# Recognition of a phage XkdN-like protein by a helical minibinder

A phenylalanine, with glutamates close by, marks the binding site on this target, a phage XkdN-like protein. Both helices of a 66-residue starting minibinder rest against it.

Target sequence: MKKATFKDLIAKKKQKEESLHKFKEIEVKSIGKSLIFKKPSDEVMLSVMDDIGTTADTRTITTAYKKLIYRTCETLQDGELQKELEIKDPYDTVDAIFDLSEILTIGEELFEFSGIANVGEEIKNS

Starting binder: SEEERRLVARHLLRMMRIAARAYERVARRLERSPGDSEESEEAEARLRFLARMMAILARAYRRVMA

The predicted pose of the binder on its target:
């Protein structure tokens, strides 16, 4: 393990400041740990909404929530994790870890975290 | 199952509430930025995006509850 440099500490401070707007930590009670999620982009949100709108049955809607969770959490995208869980379809990683209630709750939190109302946040004139 | 349908429908309704509150917030920003500003154009596009999201969610809710 390498020693932290002055440059490493500055990067951490900038990352911490950036993460207040780009990353969200969500506690997952079923595993007793938290996971880090990235703020969903408009493109991810459009893709998820398109999936919800296609057939609008329970399975399709649930799969759209799994997509939202999967695409925003790098920990779930880890190839070694998926190999250990014997995952063939990446979204099954979400099923392997979360129950339905968690999928829907976390997806709702991510929907809100996406900042769909934050038009021009960086150029605000309040 | 019926329990799963109810749970999904409940969360669709909550997502619609989130989108509606976002719509109101963006609409207020548009009020403060009338005219042909870049901010007003972006706000109008966001309102259309949110309206589309709400329409999709409402249709999905009706189908799940059918």
């Amino acid at each position: 393990m390498k020693k932290a440099t002055f440059k490493d500490l500055i990067a951490k401070k900038k990352q911490k400041e950036e993460s207040l707007h780009k990353f969200k930590e969500i506690e997952v009670k079923s595993i007793g740990k938290s996971l880090i999620f990235k703020k969903p982009s408009d493109e991810v949100m459009l893709s998820v909404m398109d999936d919800i709108g296609t057939t609008a049955d329970t399975r399709t809607i649930t799969t759209a929530y799994k997509k939202l969770i999967y695409r925003t959490c790098e920990t779930l995208q880890d190839g070694e994790l998926q190999k250990e869980l014997e995952i063939k379809d990446p979204y099954d990683t979400v099923d392997a870890i979360f129950d339905l209630s968690e999928i829907l709750t976390i997806g709702e939190e991510l929907f809100e975290f996406s900042g769909i109302a934050n038009v021009g946040e960086e150029i605000k004139n309040s | 199952s019926e329990e799963e349908r109810r749970l999904v429908a409940r969360h669709l309704l909550r997502m619609m509430r989130i989108a509606a509150r976002a719509y109101e917030r963006v609409a207020r920003r548009l009020e403060r930025s009338p005219g042909d500003s870049e901010e007003s154009e972006e706000a109008e596009a966001r309102l259309r995006f949110l309206a589309r999201m709400m329409a999709i969610l409402a249709r999905a809710y009706r189908r799940v509850m059918a």

The phenylalanine is target Phe111, met by Met15, Ile18 and Ala19 of the binder's first helix and Met53 of its second. All structures and outcomes here come from computed predictions and comparisons between them, with nothing measured. Each variant is made from the best design so far, called the baseline, and replacements are always in the binder.

## The ends of the helices

Should Leu7 be changed to Val, Glu39 to Asp and Leu57 to Ile, predicted recognition deteriorates sharply. Leu7 lies against target Leu100, Ser101 and Leu104, and Leu57 against target Met49, while Glu39 has no steady partner. The variant cannot be placed reliably. Its β-branched side chains may suit these helices less well than leucine does.

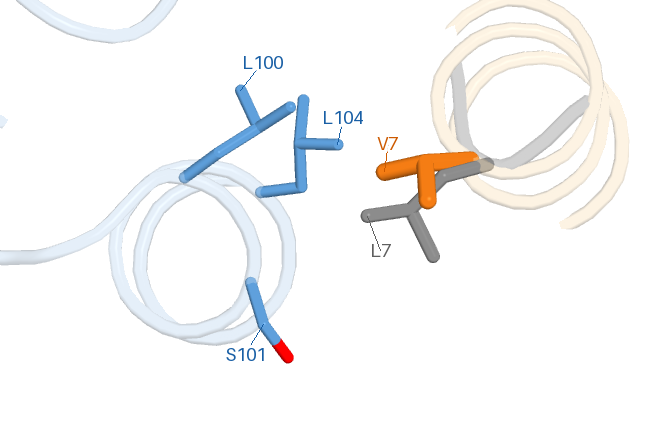
Leu7 to Val is laid onto the earlier pose, with the old side chain gray, the new one orange and target Leu100, Ser101 and Leu104 blue. Throughout, dashed lines are the polar contacts of just the one model drawn; a bond that most other predictions lack is treated as absent in the text.

Engineered into the baseline, Glu4 to Gln and Arg63 to Ala loosen predicted binding. The original residues touch target Leu100 and Ala56, respectively. With no dependable model of the new complex, the cause remains open.

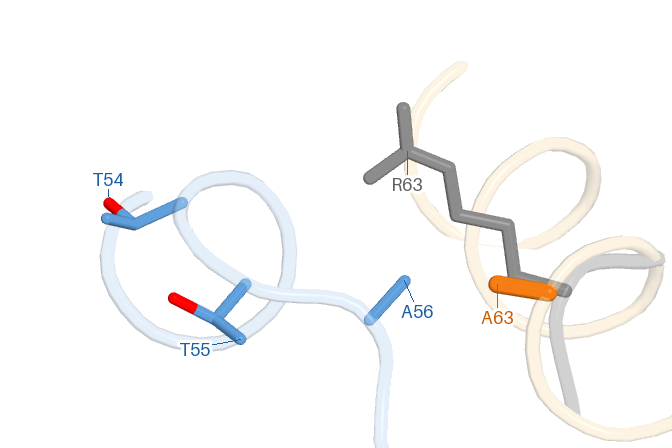
Arg63 to Ala appears beside target Thr54, Thr55 and Ala56.

The computed outcome of Glu42 to Lys with Ala60 to Pro is a loss of engagement. Glu42 makes no lasting contact, and Ala60 only grazes target Ile52, Ala56 and Ile61. Proline may distort the second helix here, but the variant's placement is uncertain.

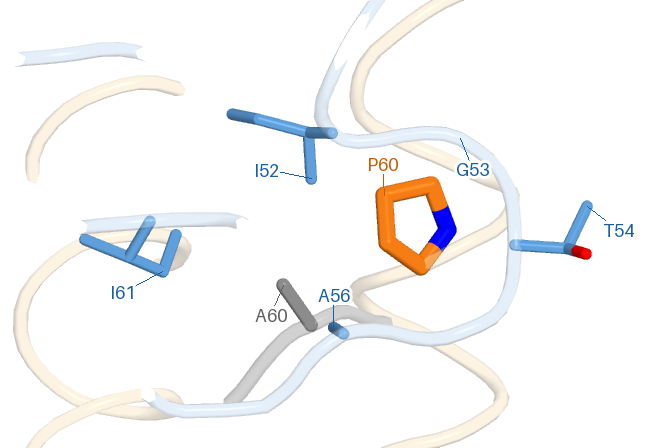
Ala60 to Pro appears near target Ile52, Ala56 and Ile61.

In the variant with Leu7 to Ile and Arg29 to Val, predicted recognition is far poorer, and no convincing pose emerges. Arg29 originally skims target residues 117 to 120. A β-branched residue at position 7 again accompanies a large loss, though never in isolation. The starting design remains the baseline.

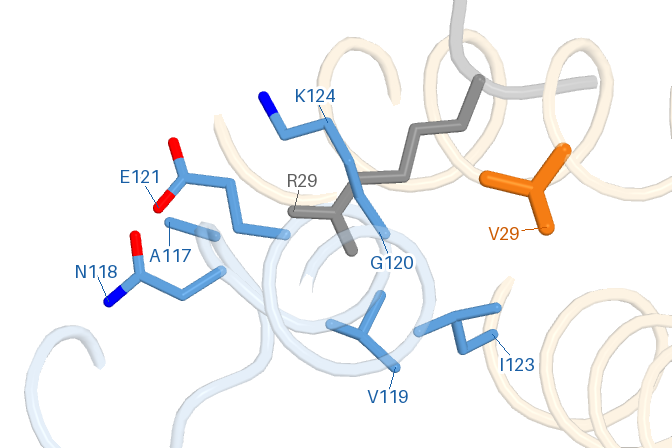
Arg29 to Val is shown with target Ala117 through Glu121, Ile123 and Lys124.

The variant with Ala43 to Leu and Arg63 to Leu may well bind about as tightly as the baseline, by prediction. Leu43 adds a contact with target Val119, and Leu63 retains the one with target Ala56. Neither is kept.

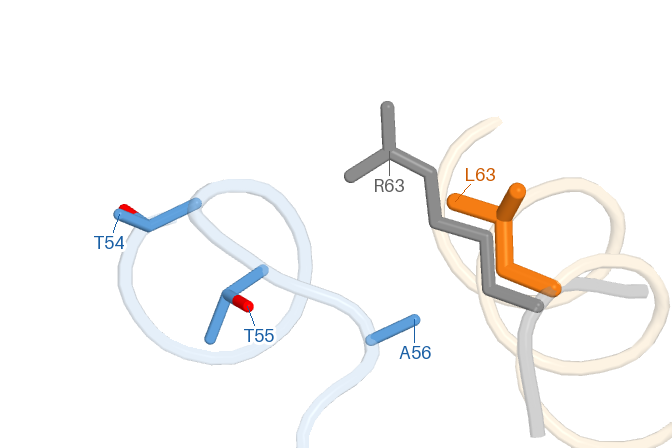
Arg63 to Leu appears beside target Thr54, Thr55 and Ala56.

## The central patch and its flanks

The Met15 to Pro variant is expected to gain affinity, and becomes the baseline. Methionine contacts target Tyr65 and Phe111, whereas proline sits against target Glu108 and Phe111. Nearby, His11 gains a backbone hydrogen bond to target Tyr65, Arg14 a salt bridge to target Glu112, and Ile18 a contact with target Ile116. Proline usually disrupts helices, but its compact ring, or a slight bend, may let this one settle closer.

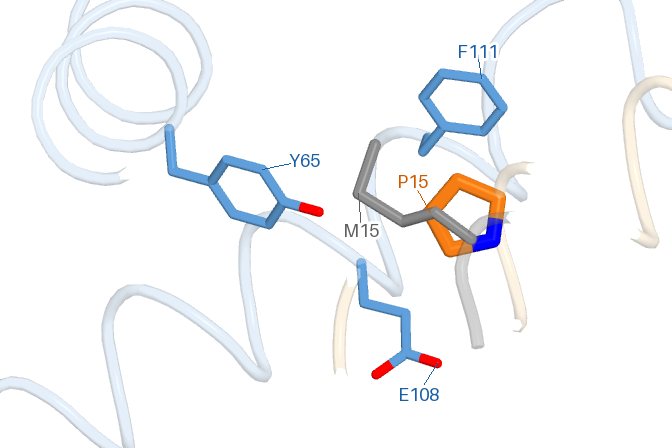
Met15 to Pro is shown with target Tyr65, Glu108 and Phe111.

Should Pro15 be changed to Met and Ile56 to Val, modelled recognition deteriorates. Val56 keeps isoleucine's contacts with target Met49 and Ile52, but the new bonds from His11 and Arg14 disappear, pointing to position 15 as the likelier cause.

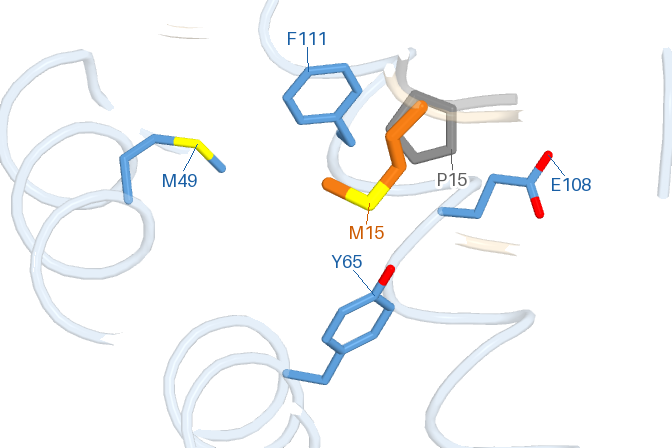
Pro15 to Met appears among target Met49, Tyr65, Glu108 and Phe111.

Introduced together, Ala22 to Gly, Glu39 to Arg and Phe49 to Tyr tighten predicted binding, and all are carried forward. Gly22 only brushes target Ala117, Arg39 has no steady partner, and Tyr49 meets target Leu46 as phenylalanine does. Binder Arg25 trades packing against target Gly120 and Glu121 for a hydrogen bond to target Asn118. No single replacement can be credited.

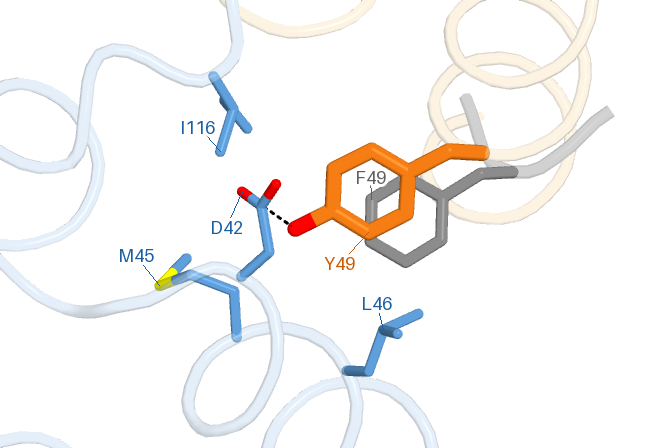
Phe49 to Tyr is shown with target Asp42, Met45, Leu46 and Ile116.

The predicted outcome of Pro15 to Met, Gly22 to Ala and Tyr49 to Phe is a large loss. Ala22 packs against target Ile116 and Ala117, yet the bonds to target Tyr65 and Glu112 vanish again. This is the starting sequence plus Arg39, so that arginine alone does not appear to sustain the gains.

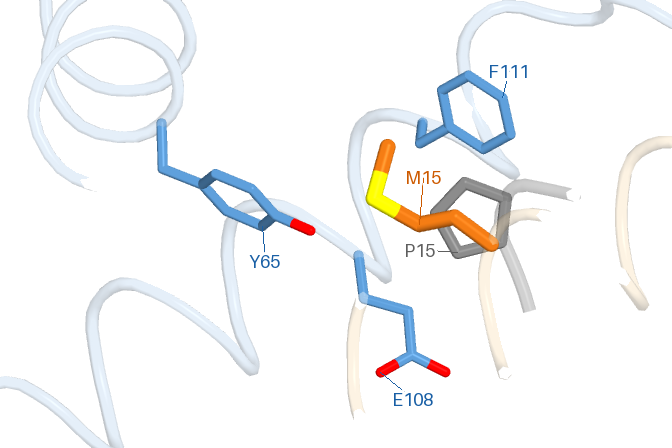
Pro15 to Met appears beside target Tyr65, Glu108 and Phe111.

Taken alone, Leu7 to Met is predicted to leave binding about as tight, and is not adopted. Methionine keeps the contacts with target Leu100 and Leu104 and adds Ser101, suggesting that this patch accepts either nonpolar chain.

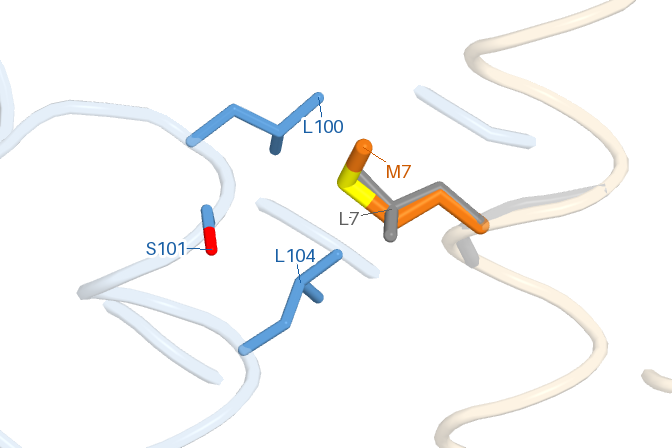
Leu7 to Met is shown with target Leu100, Ser101 and Leu104.

The variant with Arg25 to Lys and Leu57 to Tyr is expected to lose much affinity. Lysine drops the hydrogen bond to target Asn118, while tyrosine leaves target Met49 for Ile52 and Phe111. The missing bond, the bulkier ring or both could be responsible.

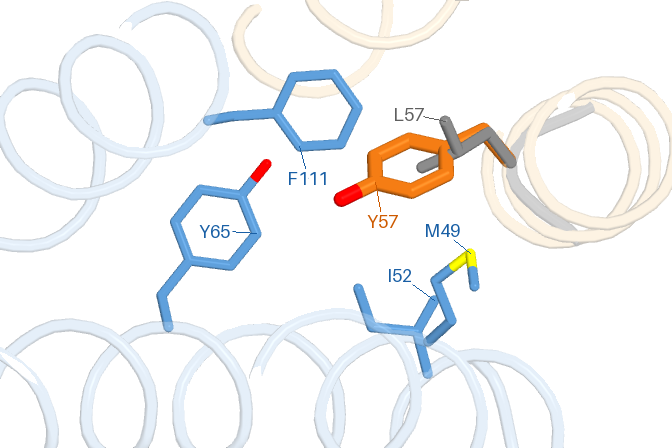
Leu57 to Tyr appears among target Met49, Ile52, Tyr65 and Phe111.

With Pro15 to Tyr and Arg29 to Met, predicted affinity falls steeply. Tyr15 touches target Tyr65 and Phe111 and hydrogen-bonds to the target backbone at Gly107 and Glu108, while Met29 reaches target Ile123. However, His11 loses its hydrogen bond to target Tyr65 and its packing against Thr105 and Glu108. The large ring may win its contacts at this neighbour's expense.

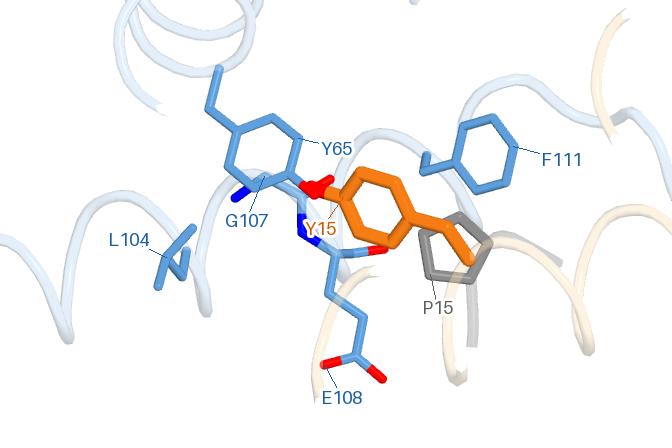
Pro15 to Tyr is shown with target Tyr65, Gly107, Glu108 and Phe111.

## The target's C-terminal stretch

Should Gly22 be changed to Met and Arg46 to Tyr, computed recognition deteriorates greatly. Both new side chains reach target Val119, but the salt bridge from Arg46 to target Asp42 is lost, as are Arg14's bridge to target Glu108 and Arg25's bond to target Asn118. Bulk at position 22 may displace the first helix.

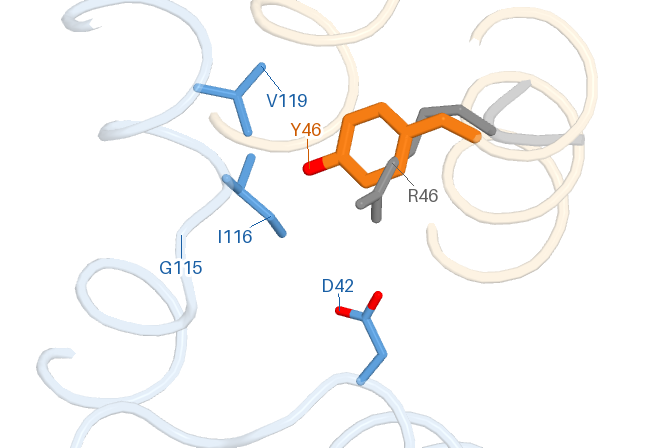
Arg46 to Tyr appears near target Asp42, Ile116 and Val119.

Built into the baseline, Gly22 to Asp and Ala60 to Gly greatly loosen predicted binding. Neither new residue makes much contact, but Arg14 and Arg25 lose those same bonds, and Ile18 leaves target Ile116. Aspartate may fit poorly beside the target loop, and glycine may weaken the second helix.

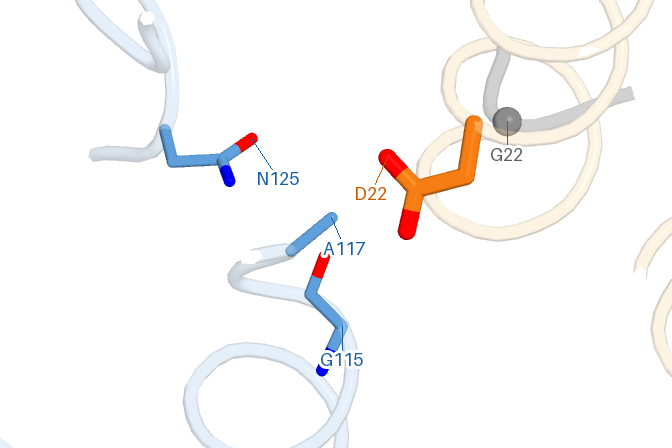
Gly22 to Asp is shown with target Gly115, Ala117 and Asn125.

The modelled outcome of Arg46 to Val with Leu50 to Ala is a large loss of engagement. Valine exchanges the salt bridge to target Asp42 for contact with Val119, and alanine scarcely reaches target Ile116, against which leucine rests. Both shorter chains plausibly leave the surface less well covered.

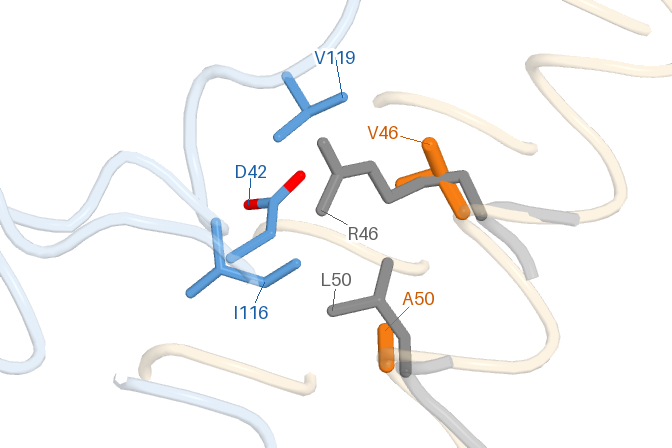
Arg46 to Val and Leu50 to Ala appear beside target Asp42, Ile116 and Val119.

In the variant with Arg29 to Leu and Arg46 to Trp, predicted recognition improves, giving a new baseline. Tryptophan also forfeits the salt bridge, but spans target Asp42, Val119 and Ile123. Leu29 meets target Ile123 and Lys124, as binder Arg39 now does too. A nonpolar cluster around target Ile123 may outweigh the lost charge pair, though the two replacements cannot be separated.

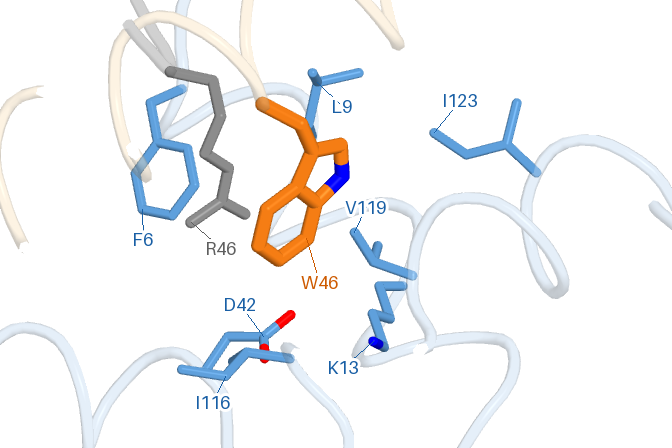
Arg46 to Trp is shown with target residues including Asp42, Ile116, Val119 and Ile123.

Taken alone, Ala43 to Thr is predicted to make binding less tight. Either residue only grazes target Ile123, so direct contact explains little. The cost may be indirect: binder Glu42 leaves that isoleucine, and binder Arg32 approaches the like charge of target Lys124.

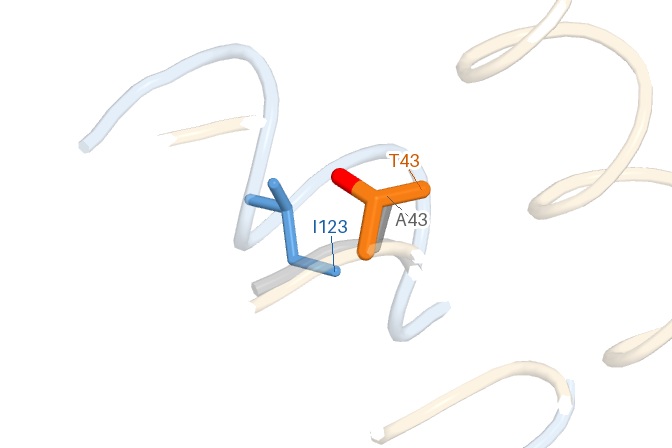
Ala43 to Thr appears beside target Ile123.

The variant with Arg25 to Gln and Arg59 to Asn is expected to gain affinity, and both replacements are kept. Where Arg25 bonds to target Ala117 and Asn118, glutamine hydrogen-bonds to the target backbone at Val119, Gly120 and Glu121. Its amide can both donate and accept, which suits exposed peptide groups. Binder Arg21 also gains a salt bridge to target Glu112. Position 59 hardly touches the target either way, making Gln25 the likelier, though unproven, contributor.

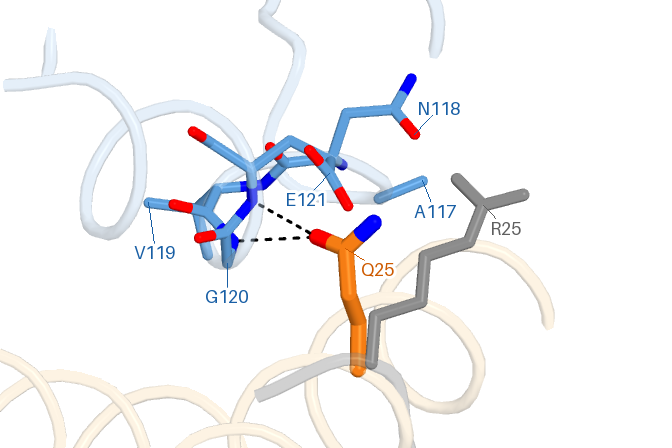
Arg25 to Gln is shown with target Ala117 through Glu121.

## The interface as a whole

This last variant is the best overall, with predicted binding far better than at the start. It carries Pro15, Gly22, Gln25, Leu29, Arg39, Trp46, Tyr49 and Asn59.

Final binder: SEEERRLVARHLLRPMRIAARGYEQVARLLERSPGDSERSEEAEAWLRYLARMMAILANAYRRVMA

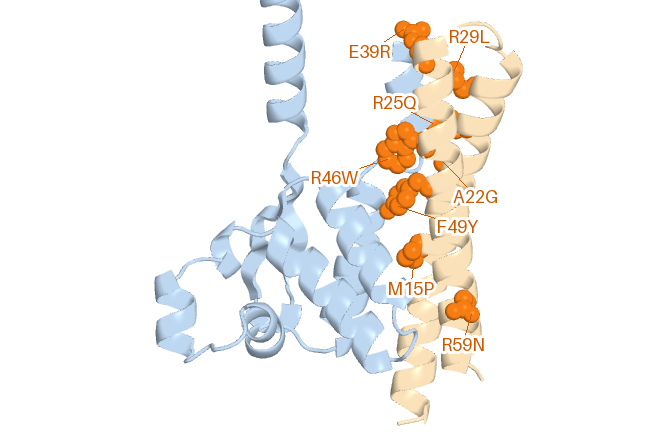
The final complex shows the target pale blue, the binder pale orange and side chains that differ from the start as orange spheres.

The predictions favor a largely nonpolar binder face, with Leu7, Val8 and Leu12 covering target Leu100, Leu104 and Ile61, and Tyr49, Met53, Ile56 and Leu57 covering target Leu46, Met49 and Ile52. Against target Phe111 they favor compact Pro15, the only gain isolated by a single replacement, alongside Ile18. His11, Arg14 and Arg21 supply polar partners for target Tyr65 and the glutamates.

Toward the target's C terminus, the favored combination has glycine at binder position 22, an amide at 25, leucine at 29 and a broad aromatic ring at 46. The predictions disfavor methionine at 15 and threonine at 43. On the weaker evidence of combined replacements, they also argue against tyrosine at 15, β-branching at 7, bulk or charge at 22, shortening Leu50, replacing Leu57, and proline or glycine at 60.